Biochemist: The target is a tetratricopeptide repeat protein from Enterobacterales, possibly a single domain of it.

Target sequence: MLYKNGLLKDARCDKIMDLLNSSAQKDFELAYLNIGNLYSTGECVNRDMHEAVIWWEKASIKNNGQAEFNLAGAYMRGDGVFPDSGMADIYLKKSCSHGYAGACDLLKNNIHY

Starting antibody Fv, numbered sequentially along each chain: VH: QVQLVQSGSELKKPGASVRISCKASGYTFTDHAINWVRQAPGQGLEWMGWIVDDAGRSTYAQAFTGRFVFSLDTSVNTAYLQINSLEAGDTAVYYCARIDPGLSFGLAYWGQGTLVTVSS VL: QSALTQPPSASGSPGQSVTISCTGTSSDIGRPHSVSWYQQHPGSAPKLIIYEANKRPSGVPDRFSGSKSGNTASLTVSGLQAEDEADYYCSSYAGSNRLVFGGGTKLTVL

Co-folded model of the target and the binder:
Amino acid sequence: MLYKNGLLKDARCDKIMDLLNSSAQKDFELAYLNIGNLYSTGECVNRDMHEAVIWWEKASIKNNGQAEFNLAGAYMRGDGVFPDSGMADIYLKKSCSHGYAGACDLLKNNIHY
Amino acid sequence: QVQLVQSGSELKKPGASVRISCKASGYTFTDHAINWVRQAPGQGLEWMGWIVDDAGRSTYAQAFTGRFVFSLDTSVNTAYLQINSLEAGDTAVYYCARIDPGLSFGLAYWGQGTLVTVSS
Amino acid sequence: QSALTQPPSASGSPGQSVTISCTGTSSDIGRPHSVSWYQQHPGSAPKLIIYEANKRPSGVPDRFSGSKSGNTASLTVSGLQAEDEADYYCSSYAGSNRLVFGGGTKLTVL
């Protein structure tokens, strides 16, 4: 369930959150990705990278390559998690294997982010 | 198996310095931060901060930003806590601890603790 | 002063349930999944028993449970056993890769 703390109510955000919470209750992976993205940007909710990581992990269980790419970045930077280059590498490889071309490009070019 | 093994007890006078070691094994040492936690006699746990690499990526809790210095020696997989200008109030058990990334910010692995006693 | 407030003591008889609270400011404990709980027996290092407010690491009995509502987290120990007599600490991720601890609760099994 998405949470707010101290934000003003906004009808557009209420609709977005209702839609995403309903889709997440149906175990839809795109809802998990998008809830994580809201927490990462602070759109409609207070920004909270630890919550973003939790929701992206749910999407990763569903093999969502974009969520796994986002997790790799979070672990490399220590954003919402303590820095962990081992976990960053694991998620980058998962992201590529799950069809996210950006991750594959980084791996081919031996680029560290 | 992840292990954190700390140096032995220390008895010091006020004004001296001490360096506590925490030798890590069972993982790639530079992949994970080492946290330091203090527990004064009969008191609770206090988070002191963490260090992750030699490049100085570290965070100190506000109460520990002066006389307390974290460092690493990656050649021997060892983290250090140095306490300068020891005061009687520094008497405590000092723990090193590490998260498991699968357990979020839960400190899953702990050293056995190092007692530092500061007495005139 | 601890950032998180716990009762200094709690007690129960064998087989009963005991709940220990942990309260702080929104910035210290307001994140839904930020809370961990530790058990510490005398002379031993703390042991992680709850993470993400309500999850148990492998090997922790299911009679330990956690919950969170707003800025208050709770640890419940059900089916109380003699070995549960220990000190219990909450901790929370307080943003910016900082942790805070509660003052601790001494649990006595009567």

Structural biologist: All structures here are computed, and each change's effect is inferred from the predicted interface rather than measured.

Biochemist: What happens with VH R57→K + VL H33→R, in CDR-H2 and CDR-L1?

Structural biologist: The pair ranks worse, so the starting sequence remains the working design. VH R57 rests against target P83, while VL H33 hydrogen-bonds to target E51 and touches I54. Arginine might seem a natural partner for that glutamate, but it is longer and more flexible than histidine. The variant has no reliable pose, so the cause stays open.

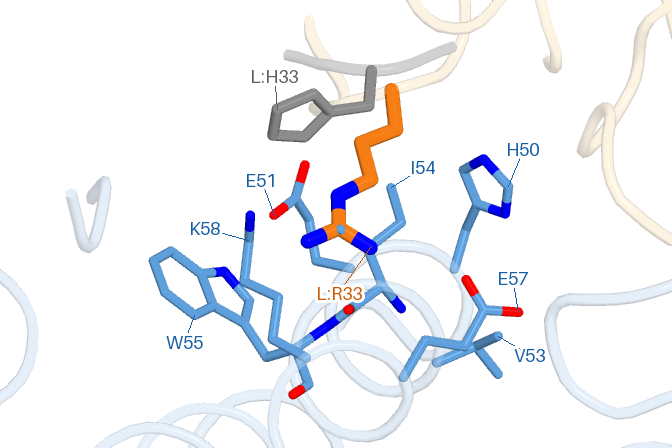
VL H33→R overlaid on the earlier pose near target E51 and I54, with the old side chain gray, the new one orange and target residues blue. Here and below, any dashes link polar atoms that lie close in one sampled model; the discussion ignores those that don't recur across predictions.

Biochemist: And VH H32→Y + VH F105→G, in CDR-H1 and CDR-H3?

Structural biologist: That is predicted to bind far worse. VH H32 hydrogen-bonds to target D84, and VH F105 lies across target H50, G80, V81 and F82. Glycine removes that whole side chain, and tyrosine may not reproduce histidine's bond. Either could explain why no convincing complex emerges.

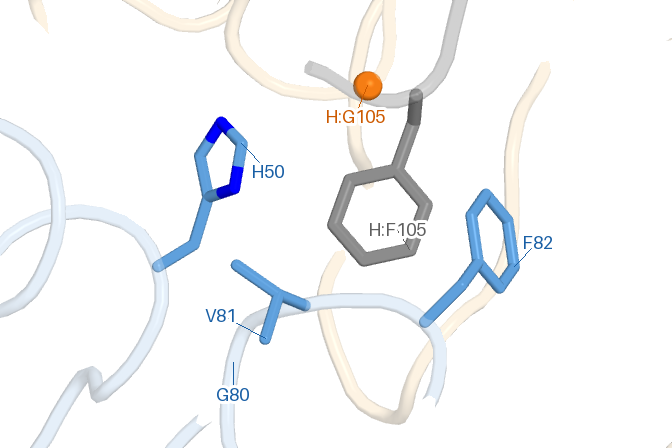
VH F105→G beside target H50, G80, V81 and F82.

Biochemist: What about VH D31→N + VL R31→S, in CDR-H1 and CDR-L1?

Structural biologist: This ranks better and becomes the working design. VH D31 places a negative charge near target D84. Neutral asparagine removes that likely repulsion, keeps the hydrogen bond to target S85 and adds contact with G86. VL S31 hydrogen-bonds to target D48, which the arginine only leaned against, and a backbone hydrogen bond appears between VL H33 and target E51. Both substitutions plausibly help, though their effects can't be separated.

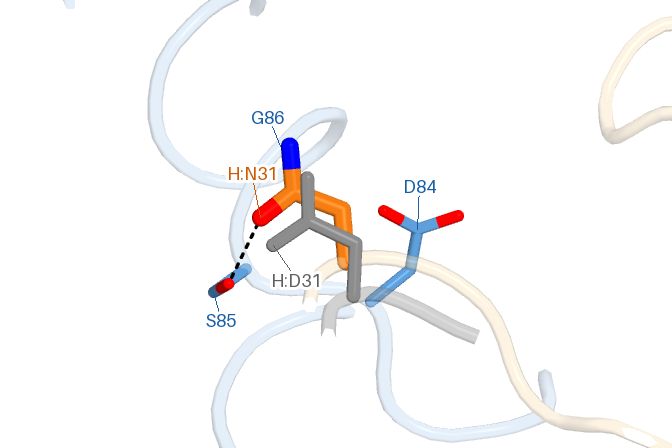
VH D31→N beside target D84, S85 and G86.

Biochemist: How does VH R57→K + VH I99→L fare, the latter in CDR-H3?

Structural biologist: By the model, it is far less likely to bind. VH R57 now hydrogen-bonds to the backbone of target M76 besides touching P83, and VH I99 meets target F82. Lysine lacks arginine's broad bonding group, and leucine branches differently from isoleucine. The new contacts can't be trusted, and although VH R57→K has now accompanied two setbacks, neither isolates it.

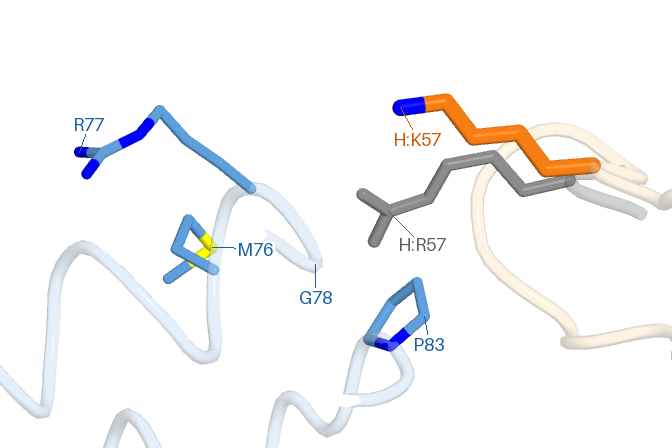
VH R57→K overlaid on the earlier pose near target M76, R77 and P83.

Biochemist: What comes of VL N97→H + VL L99→F, both in CDR-L3?

Structural biologist: A far poorer predicted binder, with no dependable placement. Both original residues touch target F82, and VL N97 also hydrogen-bonds to the backbone of target G78. Introducing two rings may crowd this spot or break that bond.

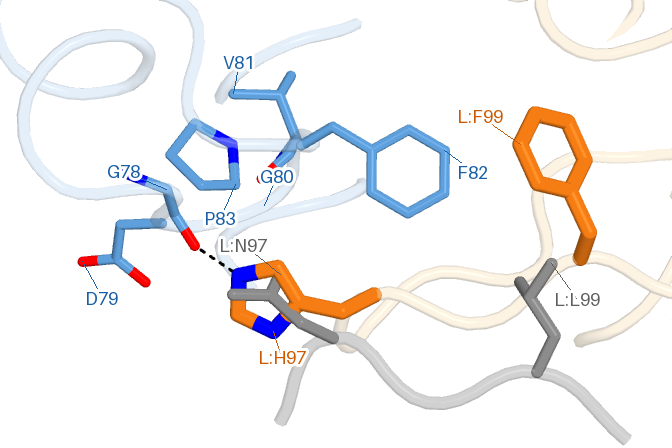
VL N97→H + VL L99→F beside the target loop from G78 to P83.

Biochemist: And VH S104→D, in CDR-H3, + VL L99→V?

Structural biologist: It ranks far worse, and its pose is uncertain. VH S104 only grazes target H50 and I54, so aspartate may put a charge where it is poorly accommodated. Valine may also be too short to reach target F82 as VL L99 does.

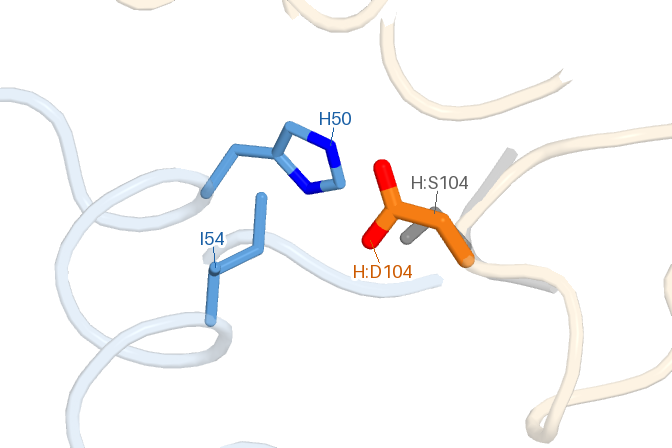
VH S104→D overlaid on the earlier pose near target H50 and I54.

Biochemist: What does VH W50→V + VL A53→V do, in CDR-H2 and CDR-L2?

Structural biologist: It is predicted to bind better, and both substitutions carry forward. VH V50 keeps the tryptophan's contact with target F82 but gives up P83. VL position 53 has no consistent target contact before or after. VH S104 gains a hydrogen bond to target H50, yet VH H32 and VH R57 lose theirs to target D84 and M76, and VH N35 loosens against target F82. These contacts don't readily explain the gain.

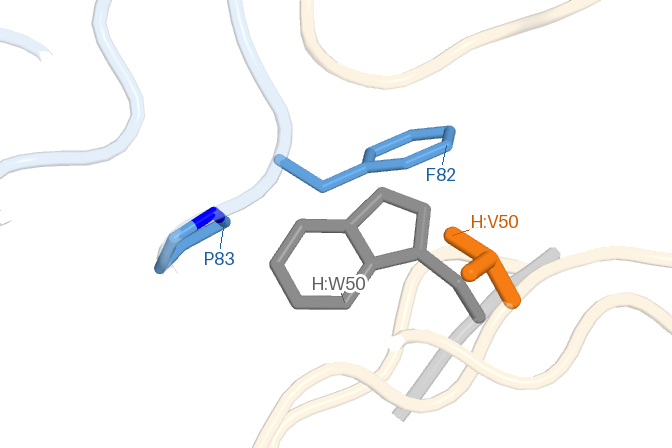
VH W50→V beside target F82 and P83.

Biochemist: How about VH N35→S + VH S104→I + VL Y93→Q, across CDR-H1, CDR-H3 and CDR-L3?

Structural biologist: That is expected to be a far weaker binder. Isoleucine cannot make the side-chain hydrogen bonds open to VH S104, which bonds to target H50, and glutamine replaces the VL Y93 ring lying against that same histidine. VH N35 only brushes target F82. I suspect lost support around H50, but there is no trustworthy pose to confirm it.

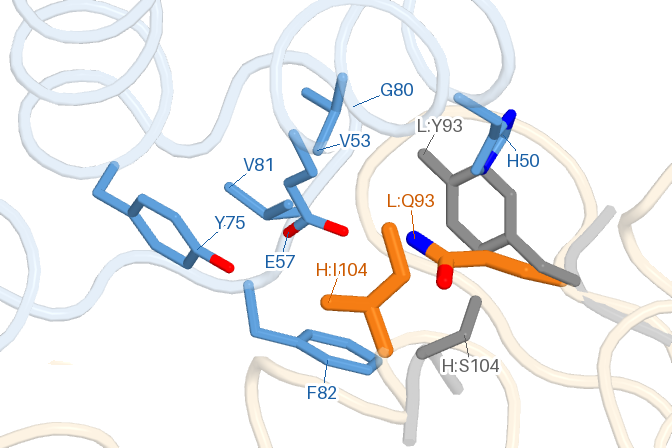
VL Y93→Q + VH S104→I with target H50, Y75, V81 and F82.

Biochemist: What about the reversion VH V50→W + VH F105→I + VL L99→W?

Structural biologist: This is a better predicted binder and the new working design. VL L99 had drifted out of steady contact, whereas tryptophan reaches target V81 and F82. VH W50 again covers target P83 as well as F82. VH I105 retains target H50, V81 and F82, letting go of G80.

The bond from VH H32 to target D84 returns, and VH N31 pairs backbones with target S85, although VH S104 loses its bond to target H50 and VL H33 its backbone bond to target E51. Perhaps the smaller VH I105 makes room for VL W99. That could be why a ring at VL 99 fares differently here than earlier.

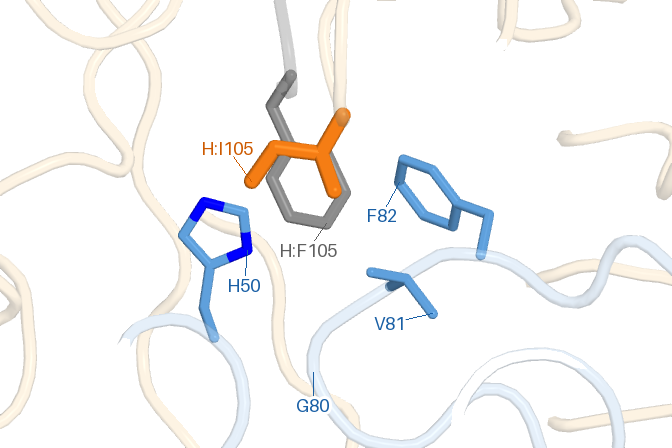
VH F105→I beside target H50, G80, V81 and F82.

Biochemist: And VH A33→S + VL P32→K, in CDR-H1 and CDR-L1?

Structural biologist: Binding is predicted to be far worse, with no clear arrangement for the complex. VH A33 sits against target P83, and their backbones share a hydrogen bond. VL P32 touches target Y3 and E51. A hydroxyl may suit the first site poorly, while lysine, despite the nearby glutamate, sacrifices proline's rigidity.

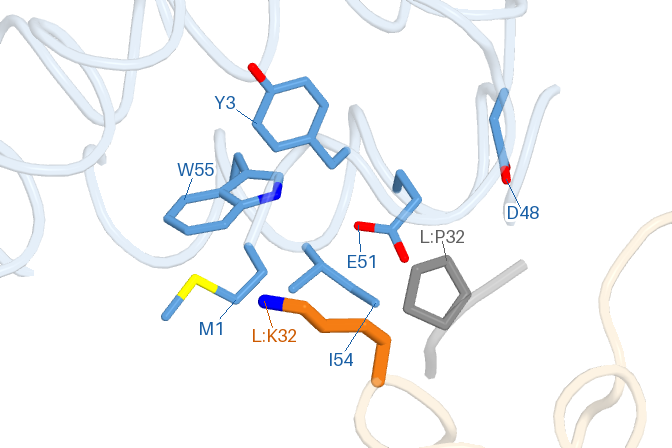
VL P32→K with target Y3, D48, E51 and I54.

Biochemist: What happens with VH N31→I + VH V52→F, in CDR-H1 and CDR-H2?

Structural biologist: The model finds it more likely to bind, so both join the working design. VH V52 touches only target P83, while phenylalanine extends along P83, D84 and S85. VH I31 keeps the backbone pairing with target S85 but loses asparagine's additional bond there and its contact with G86. VH R57 gains a bond to the backbone of target R77. The ring's broader coverage may outweigh the losses, though this step doesn't isolate it.

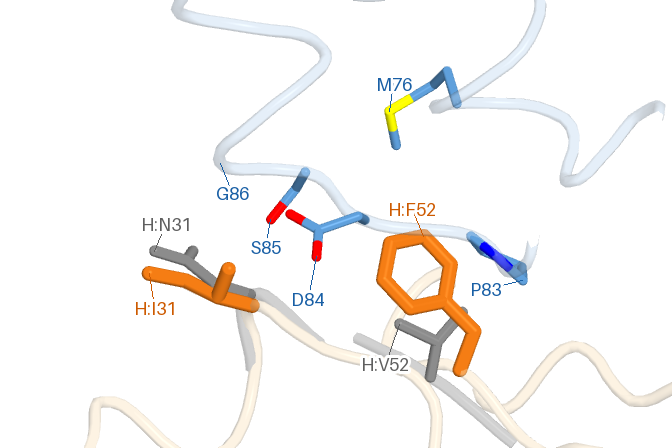
VH N31→I + VH V52→F beside target P83, D84, S85 and G86.

Biochemist: How does VH F52→Q + VH P101→V + VH S104→Y compare, the latter two in CDR-H3?

Structural biologist: It ranks far worse. VH Q52 still touches target P83 and hydrogen-bonds to S85, but leaves D84. VH V101 meets target M87 as proline did. VH Y104, replacing a serine that skims target H50, spreads over H50, V53, E57, Y75 and V81 and pairs backbones with F82. Meanwhile VH A33 loses its backbone bond to target P83, and VH W50 leaves target F82. The added contacts apparently don't make up for disturbing the central fit.

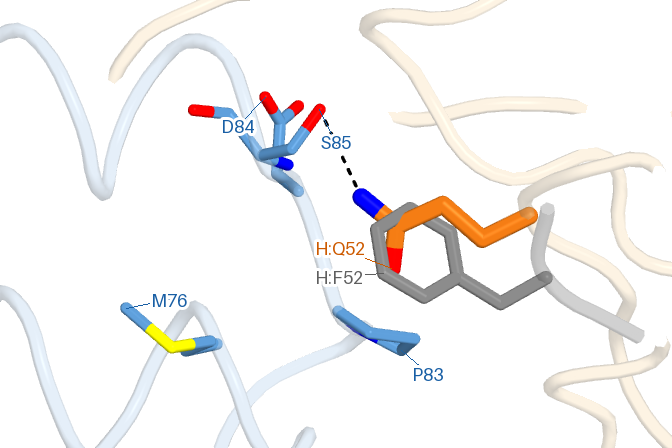
VH F52→Q with target M76, P83, D84 and S85.

Biochemist: What about VH S104→P + VL E52→D, in CDR-H3 and CDR-L2?

Structural biologist: A much weaker binder is expected. Proline touches target Y75 instead of H50, and the shorter aspartate loses the hydrogen bond from VL E52 to target H50. VL S34 gains a backbone bond to that histidine, but VH W47 and VH W50 come away from target F82, and VH R57 from target R77. Proline may be reshaping CDR-H3 at their expense.

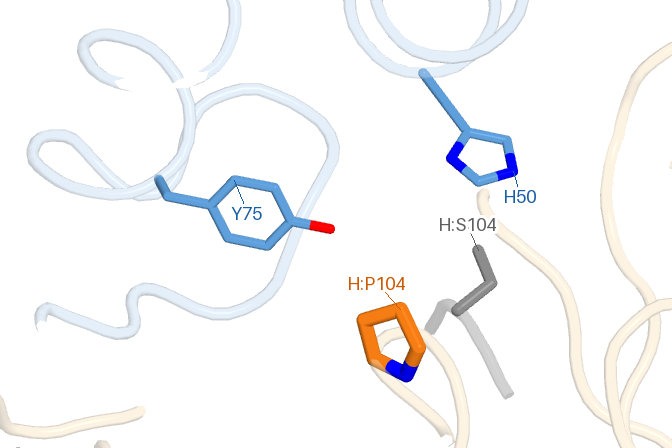
VH S104→P with target H50 and Y75.

Biochemist: And VL P32→N + VL S34→N + VL Y93→I, in CDR-L1 and CDR-L3?

Structural biologist: By the model, binding becomes far less likely. In the working design, VL P32 meets target E51, VL S34 meets target H50, and VL Y93 covers target H50 and G80. Afterwards, VL N32 has no stable partner, while VL N34 and VL I93 merely graze target E57 and F82, respectively. The binder shifts, losing its backbone pairings with target P83 and S85. These VL contacts thus seem to help position VH too.

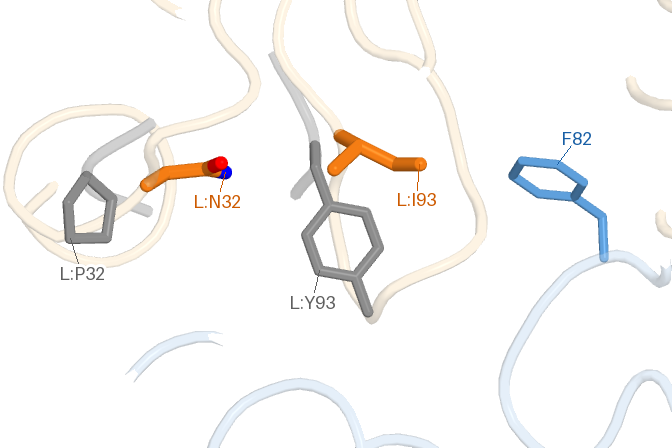
VL Y93→I + VL P32→N with target F82, the old binder overlaid on the new pose.

Biochemist: What does VH A33→V + VH F52→L give?

Structural biologist: A far poorer predicted binder that can't be placed reliably. Branched valine could obstruct the close backbone approach of VH A33 to target P83. Leucine stays hydrophobic but lacks the flat face that VH F52 lays along target P83 to S85.

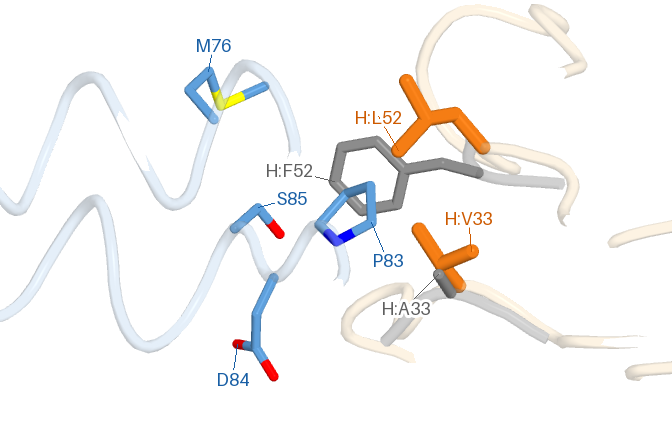
VH F52→L + VH A33→V overlaid on the earlier pose near target P83, D84 and S85.

Biochemist: How about VH T30→V, in CDR-H1, + VH I105→M + VL S34→V?

Structural biologist: This step ranks far worse. VH T30 hardly reaches target S85, but VH I105 fits against target H50, V81 and F82, and VL S34 also adjoins H50. Changed shapes around that histidine may be responsible, though without a credible pose this is conjecture.

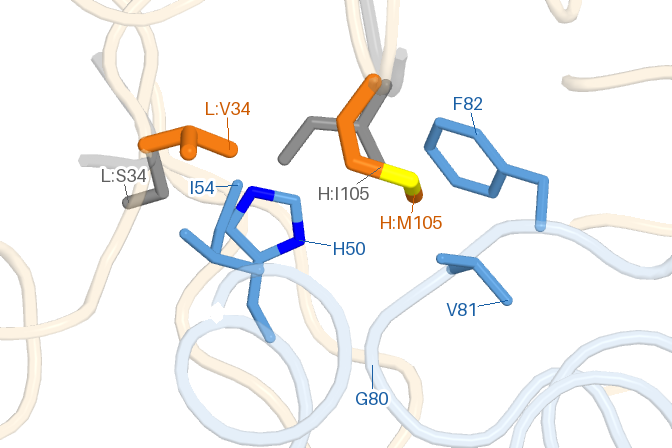
VH I105→M + VL S34→V overlaid on the earlier pose near target H50, V81 and F82.

Biochemist: And VH L107→I, in CDR-H3, + VL S34→Q?

Structural biologist: It is predicted to bind far worse. VH I107 preserves leucine's contact with target F82, and VL Q34 keeps target H50 while adding I54. However, VL H33 switches its hydrogen bond from target E51 to D48, VL S31 loses its bond to target D48, and VH R57 loses its bond to target R77. The longer glutamine may push CDR-L1 into a less favorable arrangement.

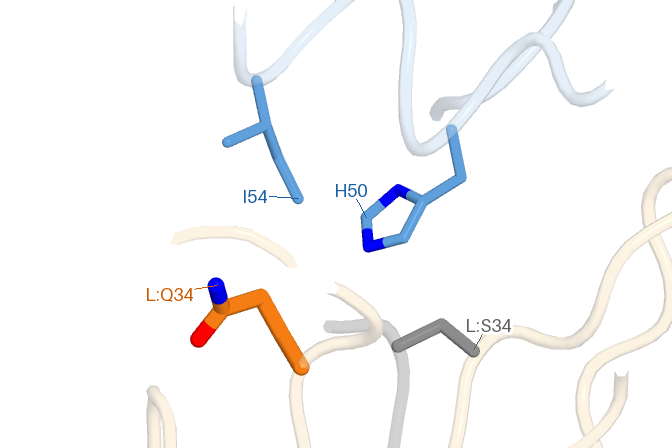
VL S34→Q beside target H50 and I54.

Biochemist: Which design comes out best overall?

Structural biologist: The working design reached with VH N31→I + VH V52→F, which ranks far better than the start and has a confidently predicted interface. Altogether it carries VH D31→I + VH V52→F + VH F105→I + VL R31→S + VL A53→V + VL L99→W, with VH W50 restored.

Its sequence: VH: QVQLVQSGSELKKPGASVRISCKASGYTFTIHAINWVRQAPGQGLEWMGWIFDDAGRSTYAQAFTGRFVFSLDTSVNTAYLQINSLEAGDTAVYYCARIDPGLSIGLAYWGQGTLVTVSS VL: QSALTQPPSASGSPGQSVTISCTGTSSDIGSPHSVSWYQQHPGSAPKLIIYEVNKRPSGVPDRFSGSKSGNTASLTVSGLQAEDEADYYCSSYAGSNRWVFGGGTKLTVL

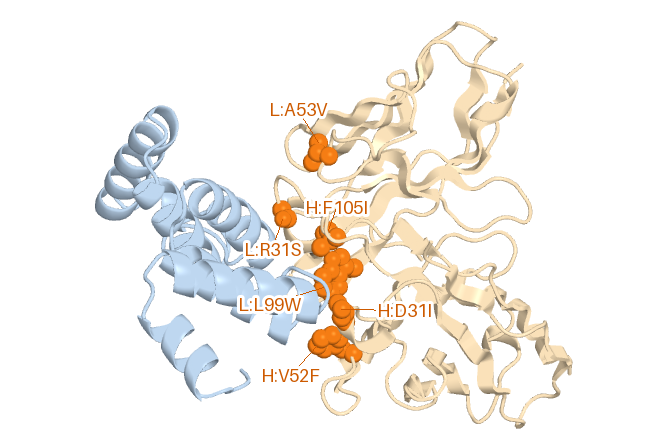
The whole final complex, with the target pale blue, the binder pale orange and side chains that differ from the start as orange spheres.

Biochemist: So what does this target want from a binder?

Structural biologist: The predictions favor a hydrophobic enclosure for target F82, built from tryptophans at VH 50, VL 99 and framework position VH 47, with aliphatic side chains at VH 99, 105 and 107. Along target P83 to S85, they favor an aromatic VH 52, a hydrogen-bonding histidine at VH 32, and backbone pairing from an uncharged VH 31 and a small VH A33. VH R57 adds bonds to the nearby target backbone.

Around target H50, they favor a small serine at both VH 104 and VL 34, the ring of VL Y93 and the reach of VL E52. VL S31 and VL H33, flanking a proline, supply hydrogen bonds to target D48 and E51.

They argue against negative charge beside target D84, stripping the side chain from VH 105, enlarging VH 33, VH 104 or VL 34, and adding contacts at the cost of the fit around target F82 and P83. Because every step combines substitutions, each of these single-position preferences remains an inference.